Scientist: This site on a TPR repeat-containing protein mixes greasy helical side chains with glutamates and exposed loop backbone. How does a nanobody cover the first while satisfying the polar groups?

The target sequence is: MSRREKIEAMLVDDPTDTFLRYSLAMEFRSEGNSEQSLEKLGELTRDKEPYVPAFFMAGQQLVELGRVDEARGMLRDGIEEARRQGNSHAAAEMSELLASLGSLGEGSDADEDDDL

The starting nanobody, numbered sequentially along its chain, is: QVKLQQSGGGLVQPGGSLRLSCAASESLGNFLITGWYRQAPGNQRELVATITLGGSTNYADSVKGRFTISRDNAKNTVYLQMNNLEPGDTAVYYCNLVRPKSFSSTEKYWGQGTQVTVSS

Backbone model:
Amino acid sequence: MSRREKIEAMLVDDPTDTFLRYSLAMEFRSEGNSEQSLEKLGELTRDKEPYVPAFFMAGQQLVELGRVDEARGMLRDGIEEARRQGNSHAAAEMSELLASLGSLGEGSDADEDDDL
Amino acid sequence: QVKLQQSGGGLVQPGGSLRLSCAASESLGNFLITGWYRQAPGNQRELVATITLGGSTNYADSVKGRFTISRDNAKNTVYLQMNNLEPGDTAVYYCNLVRPKSFSSTEKYWGQGTQVTVSS
Repeated sequence: MSRREKIEAMLVDDPTDTFLRYSLAMEFRSEGNSEQSLEKLGELTRDKEPYVPAFFMAGQQLVELGRVDEARGMLRDGIEEARRQGNSHAAAEMSELLASLGSLGEGSDADEDDDL
Repeated sequence: QVKLQQSGGGLVQPGGSLRLSCAASESLGNFLITGWYRQAPGNQRELVATITLGGSTNYADSVKGRFTISRDNAKNTVYLQMNNLEPGDTAVYYCNLVRPKSFSSTEKYWGQGTQVTVSS
């Protein structure tokens, strides 16, 4: 029984558990199933209480796949959410990754600026 | 522990060319982004060029069309080809490798720095 199948079985009993859902996304990633992984991470970013690590991990996967514009968008959204949650460490880490993608300080690479 | 060894700097006249090299002690496939930064005396370190694992590149406006980032995965080496050098390009150049980590962090590795001096 694969690690993914074990996590799926645990989710039958606890279908809303954030850590299990995140773990499932990471197992899809490790299996090379990037589309399923990104889908599951996207769900976590849209939860009533968004899971900040999901923004960061989705951003990293998008960079790995060469989808850099999408990665910038995910990281900007994650930074905003991390700040709203008072998680300054996560906001700083995502900001550093965003800067490495060539942002000239903020919003210069997108059609719609965020007033952060 | 990742080790980075830089080479290729030196003194060059305006209009000249240099190629910087940065050899990593492990596969470049382990890093999300690799790139080059520079720092002139009295200035903050600034991004020069980056290349993602997927091959997307980004350049500072001041170097576009003159500098090219590339990599050789067989040699675990990232390069910066610098053409048509100007006195304003004088700086210490650092290679940078960024490794992904789980959750809200990355690990960053820096080369030792290599001096580039553009002077007549």

Colleague: All structures and outcomes here are computed, not measured. Each trial makes replacements in the template, the best design so far, and is compared with it.

Scientist: Binder S104, in CDR3, rests against target A90. Would you expect S104M to destabilise the complex?

Colleague: No, the complex is likely much more stable, and this becomes the template. Methionine reaches target P53 and F56 as well as A90, probably burying a hydrophobic patch that serine cannot span. CDR2 also gains hydrogen bonds to target G66 and R72 while losing one to S100.

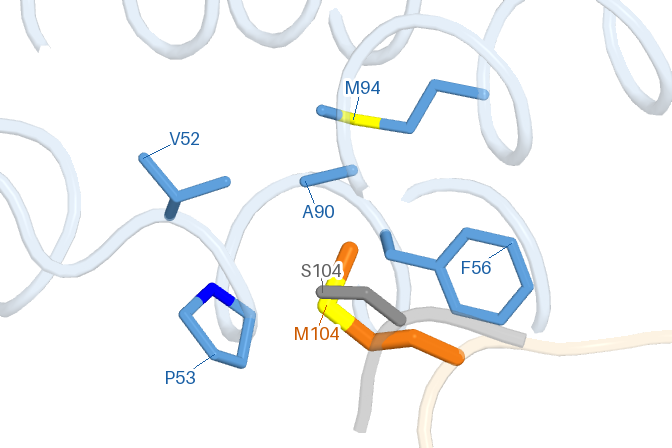
S104M beside target P53, F56 and A90, with the old side chain gray, the new one orange and target residues blue. Only one of the repeated predictions is pictured each time, with dashes for its possible hydrogen bonds; the description keeps to bonds found in a majority of the models.

Scientist: Binder G54, in CDR2, shares a backbone hydrogen bond with target E64. Would you keep G54S or drop it?

Colleague: Either way; predicted binding hardly shifts, so the template stays. Serine only grazes target V63 through G66, and contacts gained elsewhere may offset those lost.

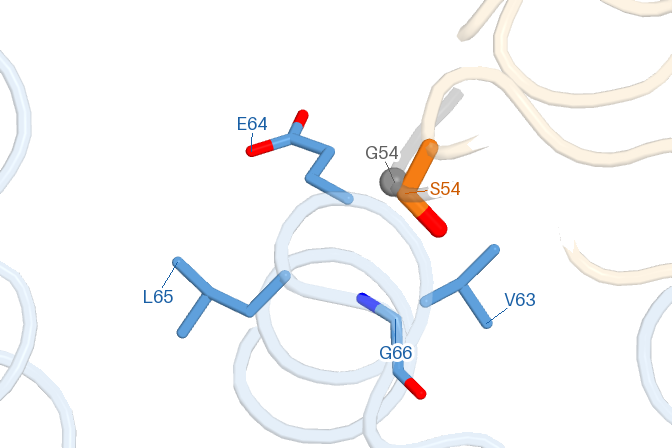
G54S beside target V63, E64, L65 and G66.

Scientist: Binder L32, in CDR1, lies against target Q60, V63 and E64, while binder Y59 has no steady partner. Tell me if L32S with Y59L compromises binding.

Colleague: Yes, predicted binding is severely compromised. No reliable arrangement of the complex emerges. Losing leucine's nonpolar bulk is a plausible cause, but Y59L may contribute.

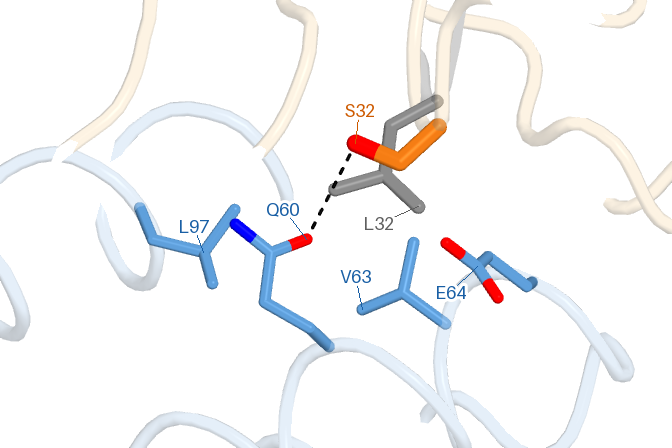
L32S with target Q60, V63, E64 and L97.

Scientist: Binder T52, in CDR2, touches target V63. I'm curious whether T52I leaves the target bound more firmly.

Colleague: No, less firmly, by prediction. Isoleucine adds contact with target V68, but binder S56 loses its hydrogen bond to target G66. The larger side chain may displace its loop.

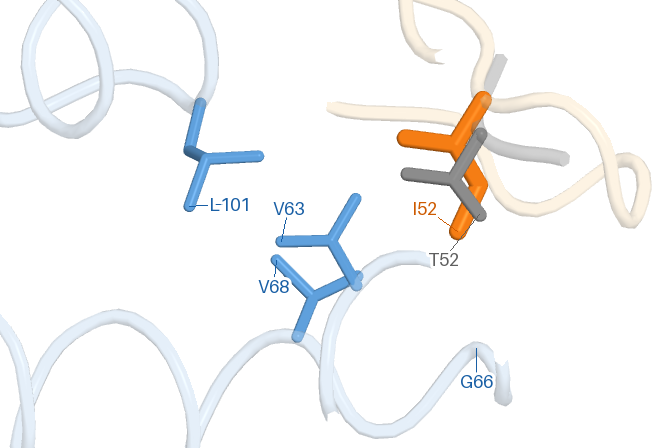
T52I near target V63, G66 and V68.

Scientist: Binder T52 meets target V63, and binder F103 meets target Y22 and P53. Would you expect T52S with F103I to destabilise the complex?

Colleague: Yes, it is likely destabilised. Isoleucine keeps both partners, whereas serine hardly reaches V63. Threonine's methyl group may matter, though the pair doesn't isolate it.

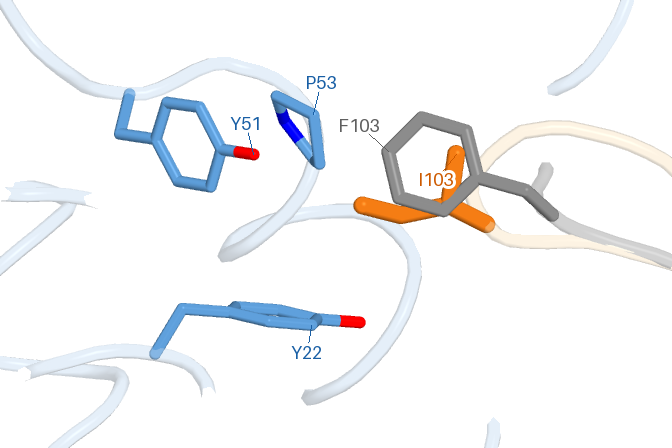
F103I near target Y22, Y51 and P53.

Scientist: Binder L32 covers target Q60, V63 and E64, and binder N58 hydrogen-bonds to target R72. Would you keep L32M with N58D?

Colleague: Either way; modelled binding is about equal, and the template stands. Aspartate forms a salt bridge with R72 and touches target L104, while methionine loses E64. These effects may cancel, or both may be small.

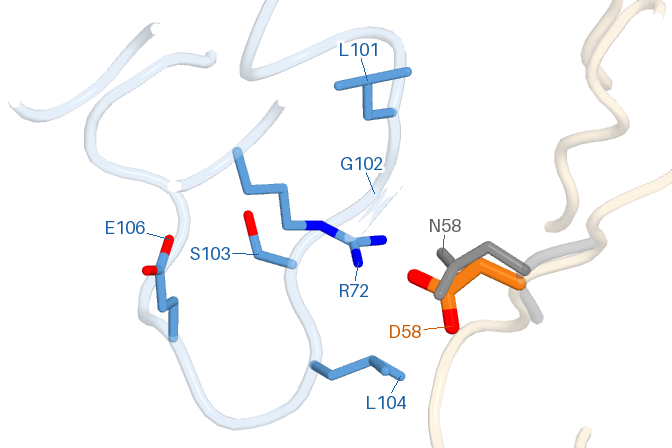
N58D near target R72 and L104.

Scientist: Tell me if L32F alone, at that same Q60, V63 and E64 patch, compromises binding.

Colleague: Yes, computed binding is compromised. Phenylalanine retains those partners and adds target L97, so the contacts don't explain the loss.

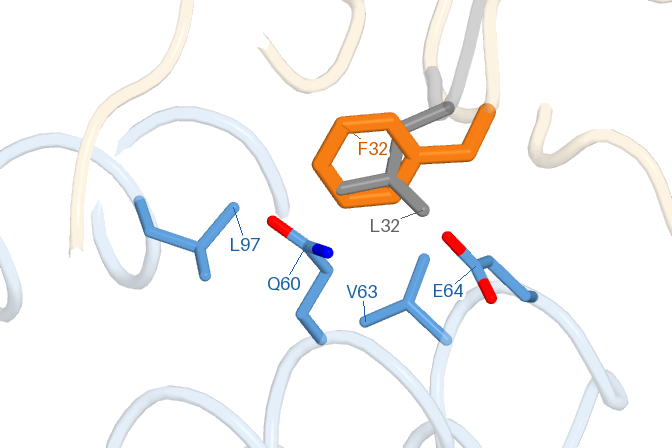
L32F beside target Q60, V63, E64 and L97.

Scientist: Binder G29 and T34 lack steady partners, M104 covers target P53, F56 and A90, and binder K108 skims target E96 and S100. Do G29S, T34A, M104S and K108R together hold the target more firmly?

Colleague: No, less firmly in the model. Arginine makes a salt bridge with E96 and a hydrogen bond to S100, but serine keeps only F56. Given the earlier S104M result, losing methionine probably outweighs the polar gains.

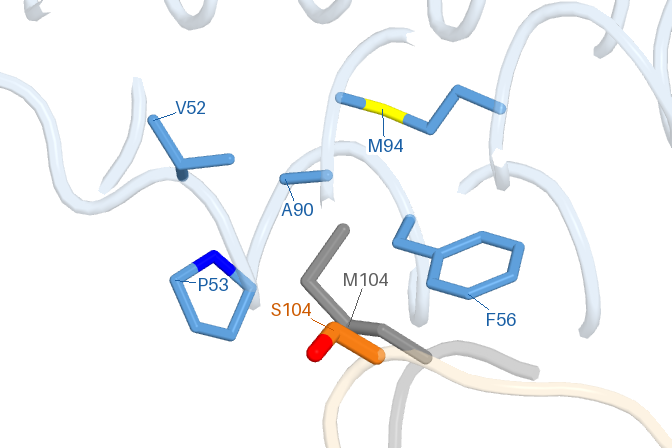
M104S beside target P53, F56 and A90.

Scientist: Binder S56 hydrogen-bonds to the backbone of target G66, and binder P100 rests on target Q60. Would S56A with P100K destabilise the complex?

Colleague: Yes, it is likely destabilised. Alanine cannot make that bond, lysine leans on target E64 instead, and binder N58 releases target R72. Either the missing hydroxyl or the loss of proline's rigidity could be responsible.

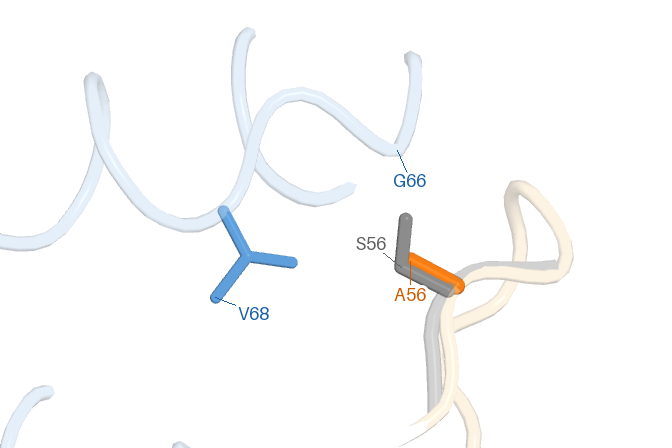
S56A near target G66 and V68.

Scientist: Back at binder G54, with its backbone bond to target E64, would you keep G54H or drop it?

Colleague: Either way; expected binding is much the same, so glycine stays. Histidine bonds to the E64 backbone and lies along target L65 and G66, but neighbouring hydrogen bonds to G66 and R72 disappear. It looks like an even trade.

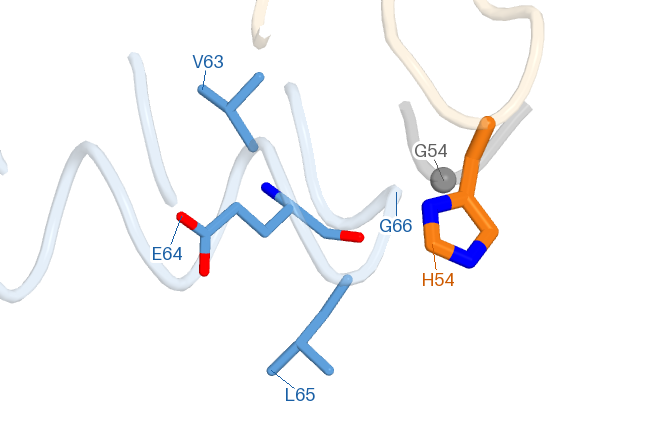
G54H beside target E64, L65 and G66.

Scientist: Binder T106, in CDR3, only brushes target F56 and E93. Tell me if T106I compromises binding.

Colleague: It doesn't; it strengthens predicted binding and joins the template. Isoleucine nestles against target F56, E96 and L97, and its backbone hydrogen-bonds to E93. It probably extends the hydrophobic cover beside binder M104.

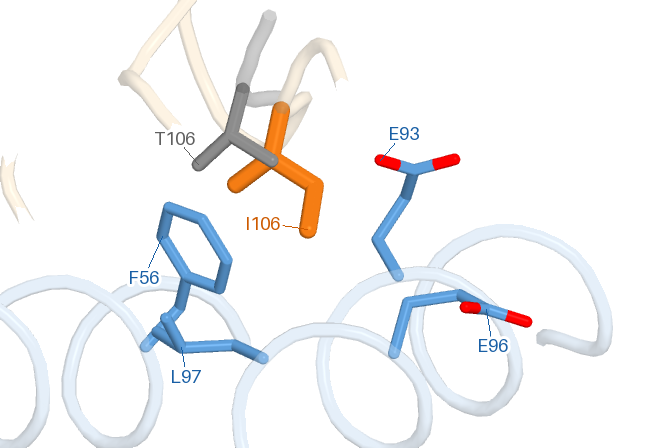
T106I among target F56, E93, E96 and L97.

Scientist: Binder I33, in CDR1, sits against target S100 and L101. I'd appreciate your insight on whether I33N binds more firmly.

Colleague: No, far less firmly, by prediction. Asparagine hydrogen-bonds to S100 but gives up L101, and binder L32 loses target V63. The new bonds apparently cannot repay the lost nonpolar packing.

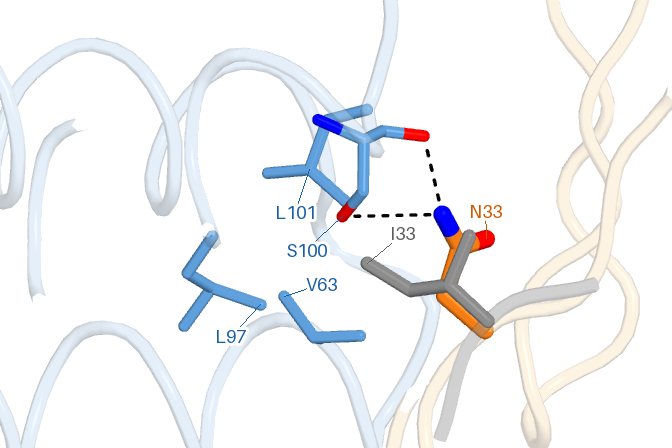
I33N near target V63, S100 and L101.

Scientist: Binder G54 now just grazes target E64, while binder S56 bonds to the target's G66 backbone. Would you expect G54S with S56N to destabilise the complex?

Colleague: No, it is likely stabilised, and both enter the template. Each hydrogen-bonds to the G66 backbone, and asparagine also presses against G66 and target V68. G54S alone is neutral on an earlier template, so the gain may come from asparagine or from the combination.

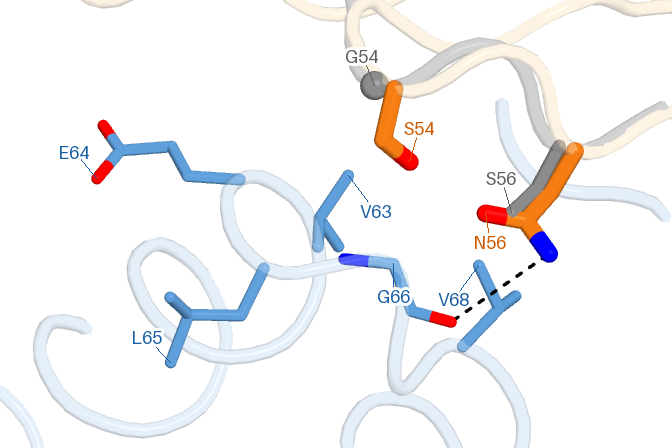
G54S and S56N beside target E64, G66 and V68.

Scientist: Binder T34 has no steady partner, T50 skims target S100 and L101, binder V98 skims S100 too, and binder K108 forms a salt bridge with target E96. Would you keep T34M, T50A, V98L and K108H together?

Colleague: Keep them; predicted binding improves, making this the template. Leucine reaches target L97, histidine hydrogen-bonds to E96, and binder M104 gains target M94. Binder M34 and A50 make little or no contact. Closer packing may explain it, but no single replacement can take the credit.

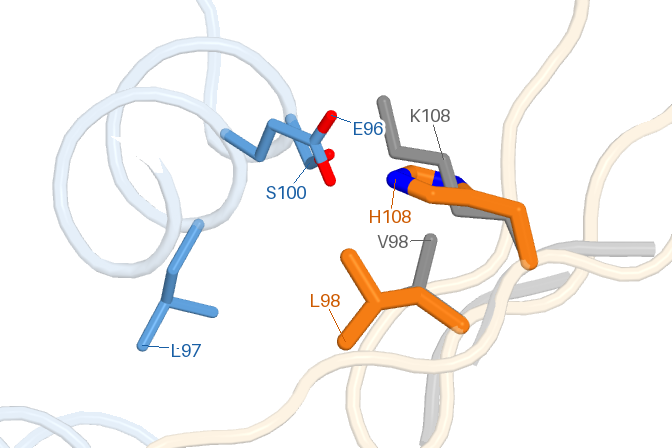
K108H and V98L near target E96, L97 and S100.

Scientist: Binder L98 touches target L97, and binder H108 bonds to target E96. Tell me if L98D with H108Y compromises binding.

Colleague: Yes, modelled binding is badly compromised. The nanobody has no dependable placement, so its contacts are unknown. A negative charge beside greasy L97 and acidic E96 is plausibly costly, although tyrosine may also fit poorly.

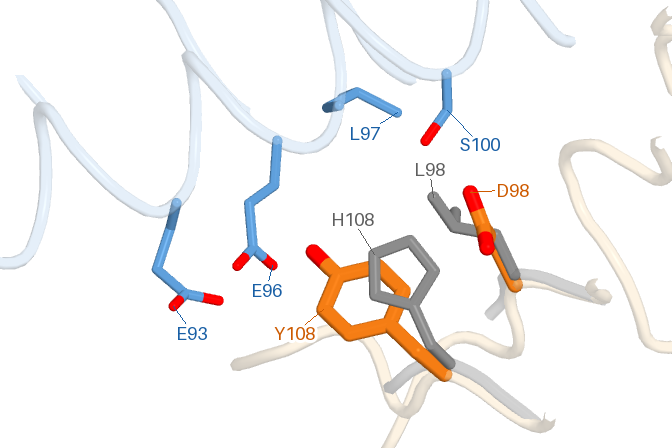
H108Y and L98D laid onto the earlier design's pose, near target E93, E96, L97 and S100.

Scientist: Binder T52 meets target V63, binder N56 meets G66 and V68, binder N58 meets G102, and binder I106 meets F56, L97 and E93. Do T52F, N56D, N58V and I106N leave the target bound more firmly?

Colleague: No, far less firmly in the prediction. Phenylalanine shifts to target V68 and L101, aspartate and valine make only glancing contact, and binder N106 bonds to target Q60 instead of covering F56 and L97. Disturbing both CDR2 and CDR3 probably hurts, but the causes can't be separated.

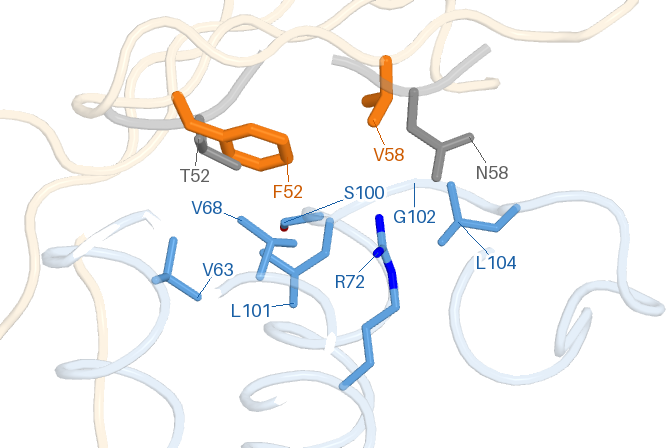
N58V and T52F near target V63, V68, R72, L101 and G102.

Scientist: Which design comes out best overall?

Colleague: The one carrying T34M, T50A, G54S, S56N, V98L, S104M, T106I and K108H. It is predicted to bind far better than the start, with a confidently modelled interface.

Its sequence is: QVKLQQSGGGLVQPGGSLRLSCAASESLGNFLIMGWYRQAPGNQRELVAAITLSGNTNYADSVKGRFTISRDNAKNTVYLQMNNLEPGDTAVYYCNLLRPKSFMSIEHYWGQGTQVTVSS

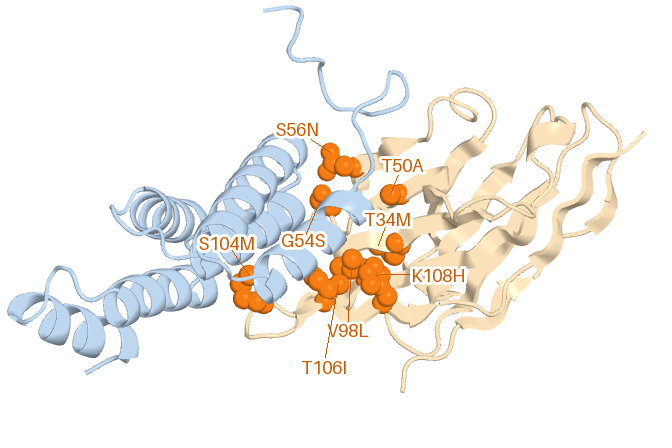
The final complex, with the target pale blue, the binder pale orange and side chains that differ from the start as orange spheres.

Scientist: So what does this target want from a binder?

Colleague: The predictions favor a hydrophobic CDR3 face, with methionine at 104 over target P53, F56, A90 and M94, and isoleucine at 106 over F56 and L97. Leucine at 98 and histidine at 108 suit target L97 and E96 respectively, though their support comes only from grouped replacements.

In CDR1, they favor isoleucine at 33 against target L101 and a leucine-sized side chain at 32 against V63. In CDR2, they favor threonine at 52, with serine at 54 and asparagine at 56 along the target's G66 loop. Position 54 is comparatively tolerant.

They disfavor polar residues at binder 33, 104 and 106, phenylalanine at 32, extra bulk at 52 and, less certainly, serine at 32 or aspartate at 98. Avoid trading nonpolar packing for an extra hydrogen bond or salt bridge.